# A minibinder on the helix and strand face of uL22

A methionine projects from a helix of the bacterial large ribosomal subunit protein uL22, offering a flexible, nonpolar side chain beside the edge of a β-strand. The 77-residue minibinder considered here is built against this surface. Every structure is a computer model, and every effect on binding is a prediction from those models, with nothing measured.

Target sequence: MEAQATAKYLRISPSKLMQVIPLIKGKRGDVAENILQMTQKKASYLIHKTLASCFANLRMRSPLSELKDIRIKNIMVGPGPTMKRTIPISRGRANRILKRTAHLTVLIEKV

Starting binder sequence: PEWVEFSEGVSYAEKTRRMIRVYERKRDEQREIIAEYEELGLGSPGNEEYMLHKQSLQLILEELEDLNELYEEALQQ

Co-folded model of the target and the binder:
């Protein structure tokens, strides 16, 4: 039994998400959650939220499942569009700056 | 289409290299656009569209630098 969740347009660059992936890929769900919670990075927070969504999707079909019953099967990272931000500058002028974004998919399976 | 999967069977270094190739394509596309602006005489700091393309290129180059660092680290493991 598998479940997945996708988070699109995350305000983070793909490289920062990719830095965290080796720490959790293939890990048991409870181990992965502990790693993500101990890591003080935006990437870890975003991956943790996506994992939580993924696990919630699994529990819809398997309500008694616990994080220790699942493992991280796959993680997919995609480049997102550059997101335009308007920042105010003085004298009533505004400036547009571009920010990197990414897409993230987490796939879990029951052990 | 341009997703990089971190499933079994392919090294993290190879997955990182795949993302590098995605961004190298993006870099080349922006360079081509910027060159067209400059050829037409529209490549000035006062041209907002030109400056947005320059900013986009800068972000791509910064991401490539970060990805290349990850790739080199992966090879040293």
């Amino acid at each position: 039994m598998e479940a997945q969740a996708t988070a699109k347009y995350l305000r983070i660059s793909p490289s920062k998400l990719m830095q965290v992936i080796p720490l959790i890929k293939g890990k048991r769900g409870d181990v992965a959650e502990n790693i993500l919670q101990m890591t003080q990075k935006k990437a870890s927070y975003l991956i943790h939220k996506t994992l939580a969504s993924c696990f919630a999707n699994l529990r819809m079909r398997s309500p008694l499942s616990e994080l220790k019953d699942i493992r991280i099967k796959n993680i997919m990272v995609g480049p997102g569009p550059t997101m335009k931000r308007t920042i105010p500058i003085s004298r009533g002028r505004a400036n547009r700056i571009l920010k990197r974004t990414a897409h993230l998919t987490v796939l879990i399976e029951k052990v | 289409p341009e997703w990089v999967e971190f499933s079994e069977g392919v090294s993290y270094a190879e997955k990182t290299r795949r993302m590098i190739r995605v961004y190298e394509r993006k870099r080349d596309e922006q360079r081509e656009i910027i060159a067209e602006y400059e050829e037409l005489g529209l490549g000035s700091p006062g041209n907002e569209e030109y400056m947005l393309h320059k900013q986009s290129l800068q972000l791509i180059l910064e991401e490539l630098e970060d990805l290349n660092e990850l790739y080199e680290e992966a090879l040293q493991q």

That methionine is target M18. In the starting model, a short binder strand pairs with target I75 and V77, the binder's first helix covers M18 and P79, and its second helix runs from L98 to S15 and Q19. Each variant is made from the current lead, initially the starting design.

## The binder's strand and neighboring loops

We begin with E to M at position 2, E to L at position 5 and E to D at position 8. Binder E2 rests on target P79, E5 lies against M76, and E8 only grazes K25. Relative to the current lead, this variant probably binds far worse. It finds no convincing placement on the target. Removing negative charge near a basic protein may be costly, but the three mutations cannot be judged separately.

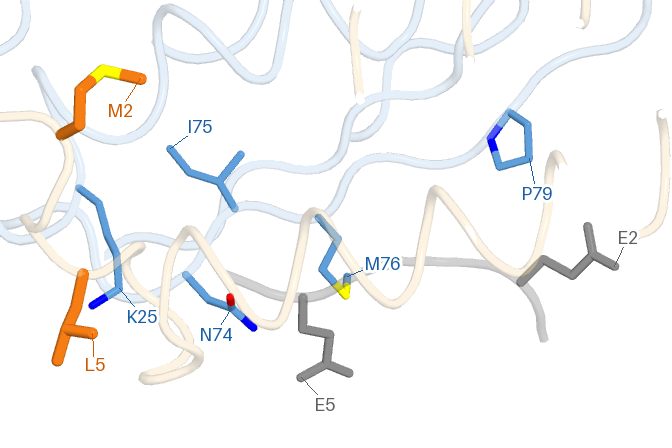
E to L at 5 and E to M at 2, overlaid on the earlier pose near target K25, M76 and P79, with old side chains gray, new ones orange and target residues blue. Each close-up shows one of several predicted models, with close polar atoms joined by dashes; the text goes by what most predictions agree on, which may be fewer bonds.

Next is E to R at position 8 alone, replacing the loop glutamate at the fringe of target K25. Carrying this mutation, the predicted complex appears much less stable than the current lead. The binding mode becomes uncertain. Arginine could repel the lysine, although so marginal a contact hardly explains so large an effect.

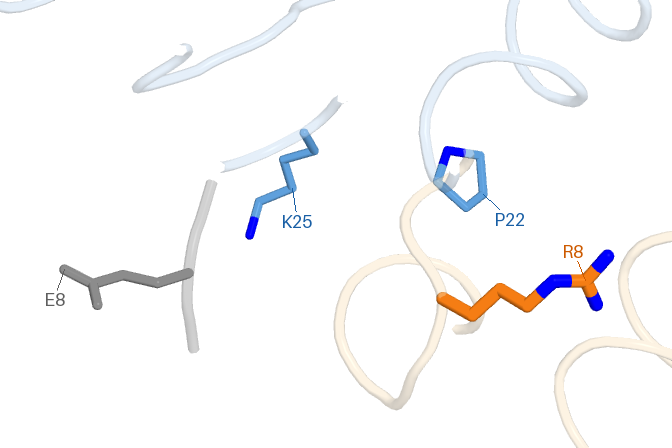
E to R at 8, overlaid on the earlier pose beside target P22 and K25.

## Helix and strand contacts from L98 to V77

L to S at position 52 shortens a second-helix side chain that leans on target L98. All told, the variant is predicted to bind about as strongly, and the lead is kept. Serine makes no persistent contact with the target, which suggests that this hydrophobic contact contributes little.

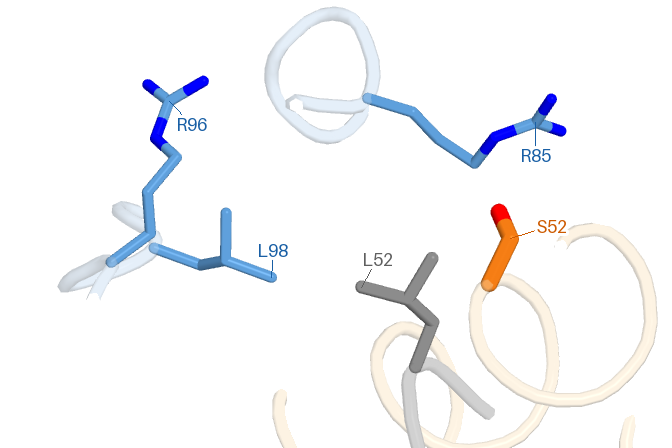
L to S at 52, with target R85, R96 and L98.

Y to L at position 23 replaces a first-helix ring that sits against target P14 and P79. Against the current lead, the leucine version probably binds much worse. No reliable pose emerges. Prolines pack well on aromatic faces, and a shorter, branched side chain may be unable to cover both.

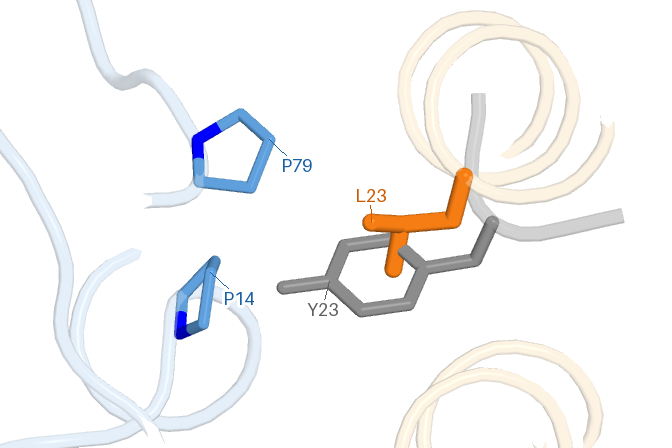
Y to L at 23, with target P14 and P79.

A helical turn away, M to F at position 19 alters a side chain touching target M18, V77 and P79. With this mutation, the modelled complex looks far less stable than the lead. Its arrangement is poorly defined. Methionine can bend between these neighbors, whereas a rigid ring may not fit.

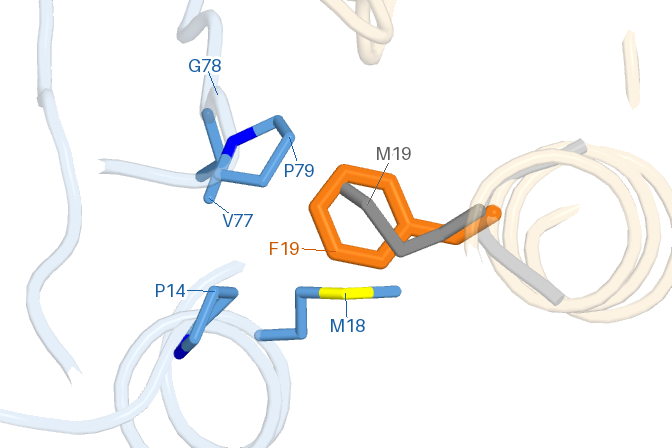
M to F at 19, with target P14, M18, V77 and P79.

V to T at position 4 changes a strand residue whose backbone hydrogen-bonds to that of target V77. The variant is expected to bind much more weakly than the lead. The model cannot place it with confidence. Threonine has the same backbone and nearly the same shape, so the contacts do not explain this; the hydroxyl may disturb the binder's own packing.

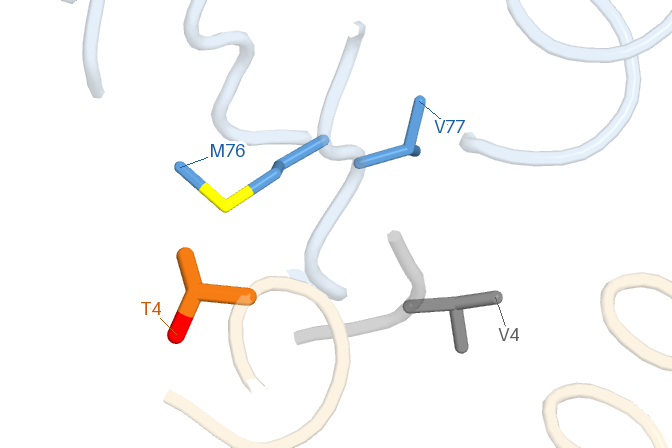
V to T at 4, overlaid on the earlier pose beside target M76 and V77.

## Around the target helix

Y to F at position 23 takes the hydroxyl off the ring lying on target P14 and P79. Compared with the current lead, this probably binds far better, and it becomes the new lead. F23 keeps both prolines and also reaches target R100. Binder V10 gains a backbone hydrogen bond to K25, while Y12 stops packing on M18, and binder E63 and D66 lose their salt bridges to R100. Taken with the leucine result, this suggests the site favors an aromatic ring without a polar tip.

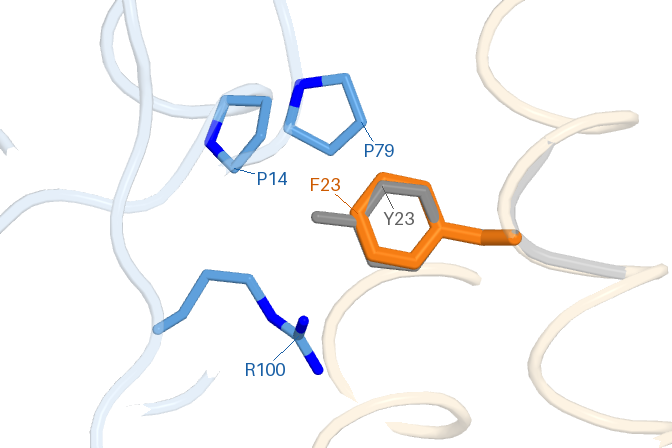
Y to F at 23, with target P14, P79 and R100.

L to I at position 70 reshapes a second-helix residue now resting on target S15 and Q19. With isoleucine, the computed complex appears much less stable than the lead. I70 touches the same residues, but binder S7 leaves target N74 and V10 loses its bond to K25. Branching close to the backbone suits helices less well and may shift the binder, though the local contacts reveal no cause.

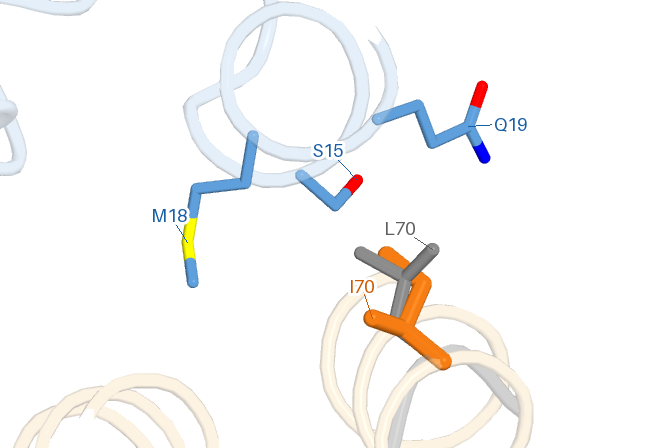
L to I at 70, with target S15, M18 and Q19.

The next variant combines S to D at position 56, E to Y at position 63 and L to A at position 67. Binder S56 skims target L98 and R100, E63 hydrogen-bonds to S13 and S15, and L67 lies on S15 and M18. Altogether, it is predicted to bind far more weakly than the lead. No dependable pose remains. Losing the carboxylate at 63 or the bulk at 67 could each matter, but neither is isolated here.

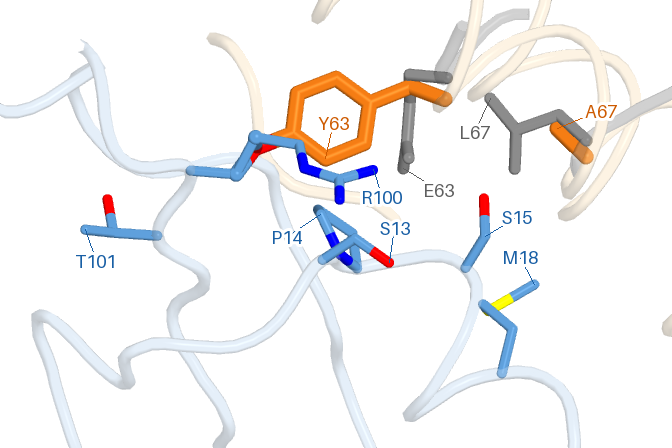
E to Y at 63 and L to A at 67, with target S13, S15, M18 and R100.

F to M at position 6 swaps a strand residue that nestles among target M18, I21, I75 and V77, with backbone hydrogen bonds to N74 and I75. Relative to the lead, it probably binds much worse. The docking becomes uncertain. Methionine is also hydrophobic, so the ring's breadth and rigidity are likely what suit this gap between target helix and strand.

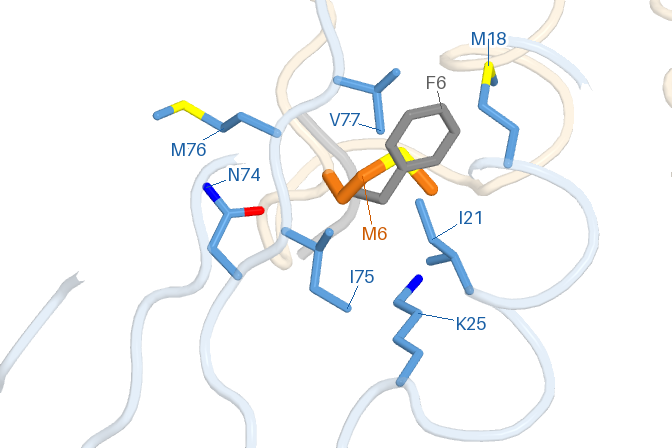
F to M at 6, with target M18, I21, I75 and V77.

L to Y at position 70 puts a ring where leucine meets target S15 and Q19. The resulting model appears far less stable than the lead complex. Y70 keeps those partners and binder Y12 regains M18, but binder E5 and S7 lose contacts with target N74, and F6 leaves V77. Both replacements at 70 loosen the distant strand region, hinting that leucine's shape helps set the binder's seating.

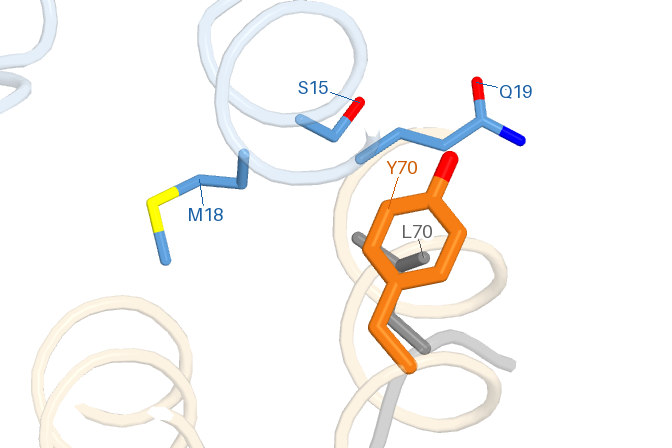
L to Y at 70, with target S15, M18 and Q19.

K to W at position 15 changes a first-helix residue that has no lasting contact with the target. On balance, the variant is predicted to bind more strongly, and it takes over as lead. W15 settles against target M18, I21 and V77. Binder F6 gives up M18, V77 and its bond to N74, moving toward P22 and K25, while E5 picks up N74. The indole probably fills a nonpolar patch that a charged lysine could not use.

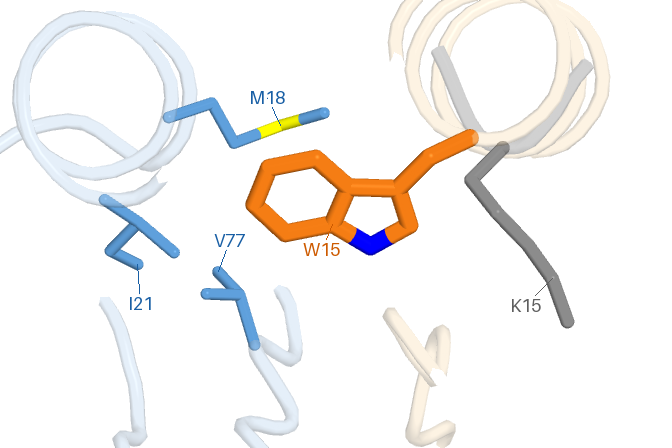
K to W at 15, with target M18, I21 and V77.

## The target's sheet and the polar rim

W to V at position 3 shrinks a loop residue spread across target T6, M76, V77, H103, L104 and T105. Set against the current lead, this probably binds far worse. It has no well-defined pose. Valine presumably cannot span the sheet surface that the broad indole covers.

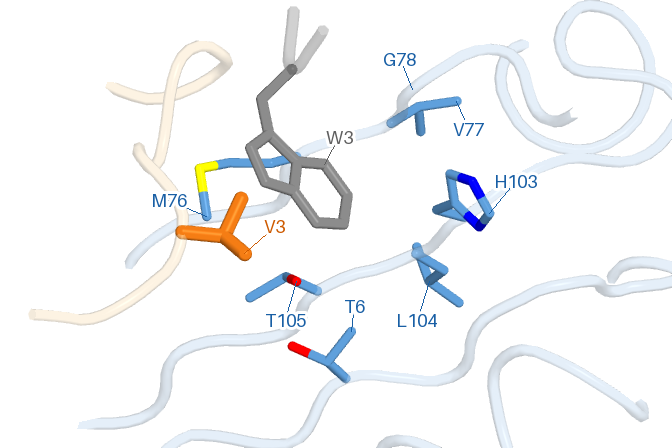
W to V at 3, overlaid on the earlier pose with target T6, M76, V77 and H103 to T105.

E to Q at position 63 neutralizes a side chain that hydrogen-bonds to the backbone and hydroxyl of target S15 and lies against R100. With glutamine, the predicted complex looks much less stable than the lead. Its placement is no longer reliable. The shapes are nearly identical, so the carboxylate probably matters, as a stronger hydrogen-bond acceptor in positively charged surroundings.

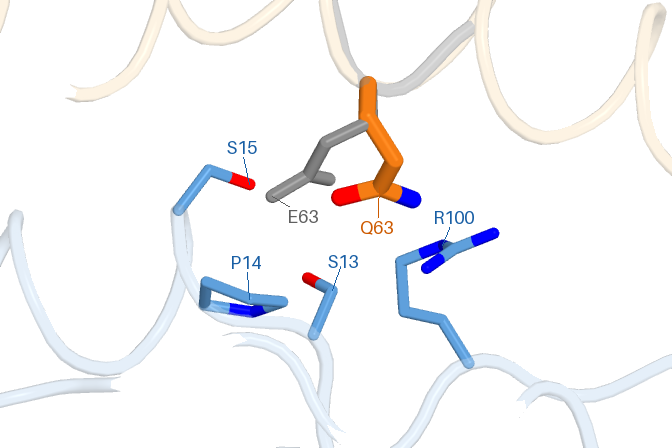
E to Q at 63, overlaid on the earlier pose with target S13, P14, S15 and R100.

Another variant joins T to I at position 16, L to R at position 40 and D to N at position 66. Binder T16 just brushes target M18, L40 has no regular target contact, and D66 skirts S15. Overall, it is expected to bind more strongly, and all three mutations enter the lead. I16 now packs against M18, while R40 still lacks a steady partner and N66 remains marginal. Binder F6 gains a backbone hydrogen bond to K25, L67 leaves M18, and L70 leaves S15. Added nonpolar contact at 16 is a plausible cause, but the credit belongs to the set.

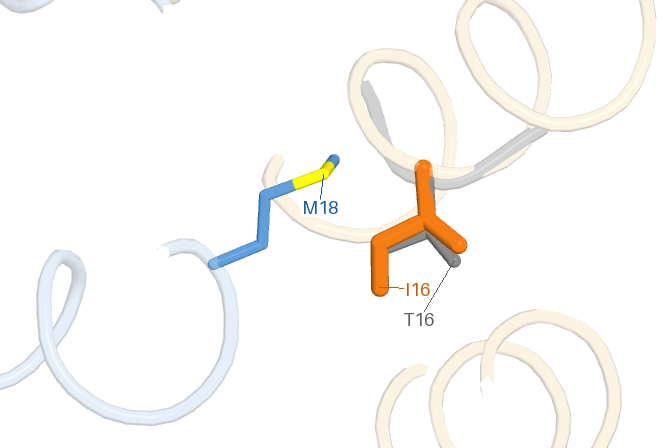
T to I at 16, with target M18.

## The strand pairing and the L98 edge

V to F at position 4 enlarges the residue whose backbone pairs with target V77. Measured against the current lead's model, it probably binds much worse. F4 only grazes M76 and V77, and that backbone bond is gone. Binder W3 trades target L104 for K8 and G78, P1 leaves H103, and L59 leaves K99. Since threonine also fares poorly, the strand may need a side chain that is both compact and nonpolar.

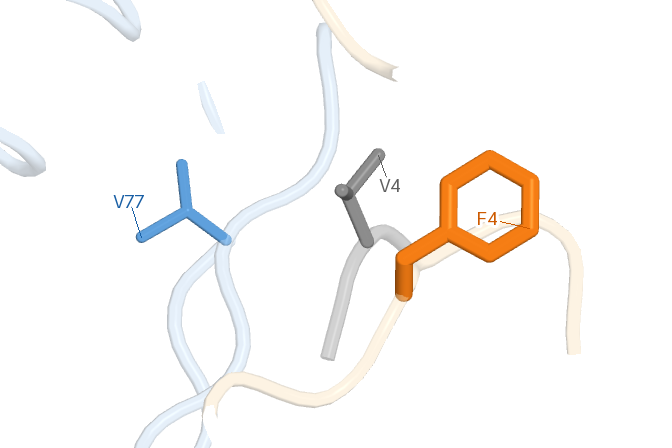
V to F at 4, with target V77.

L to F at position 52 replaces the leucine now touching target K84 and L98. With the ring, the modelled complex appears about as stable, so the lead stands. F52 keeps both partners, and binder V22 gains target P79, while Q55 loses its contact with I97 and its hydrogen bond to L98. With serine similarly neutral, this position seems tolerant of size and polarity.

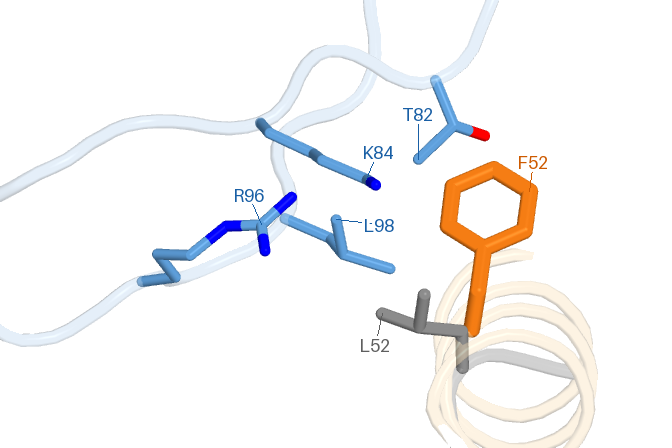
L to F at 52, with target K84, R96 and L98.

## What the target asks of a binder

The best design carries K to W at 15, T to I at 16, Y to F at 23, L to R at 40 and D to N at 66. It is predicted to bind far better than the starting design, with a confidently modelled interface.

Final binder sequence: PEWVEFSEGVSYAEWIRRMIRVFERKRDEQREIIAEYEERGLGSPGNEEYMLHKQSLQLILEELENLNELYEEALQQ

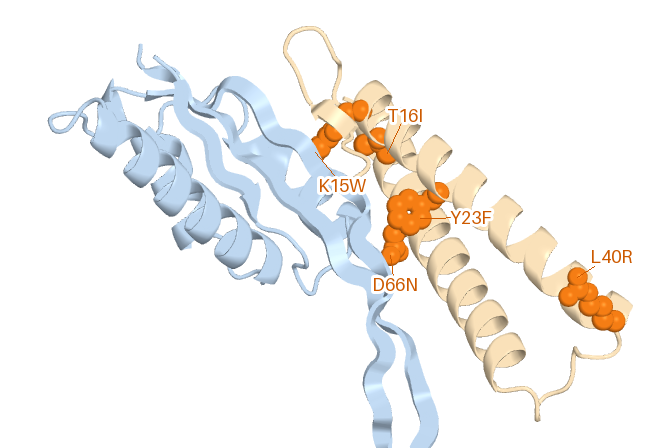
The final complex, with the target pale blue, the binder pale orange and side chains that differ from the start as orange spheres.

The predictions favor nonpolar coverage of the patch around target M18, I21 and V77, using tryptophan at binder position 15 and flexible methionine at 19. Isoleucine at 16 adds to that coverage, though it is never tested alone. Target P14 and P79 are best served by phenylalanine at 23.

Along the target's sheet, the models prefer a broad tryptophan at 3, valine at 4 pairing with V77, and phenylalanine at 6 pairing with I75. On the second helix they favor glutamate at 63 for target S15 and leucine at 70 against M18 and Q19. Position 52 has room for variation.

The changes they discourage are giving up the rings at 3, 6 or 23, putting a ring at 4, 19 or 70, and placing arginine at 8 near target K25. Even close substitutes, namely threonine at 4, glutamine at 63 and isoleucine at 70, are predicted to weaken binding sharply.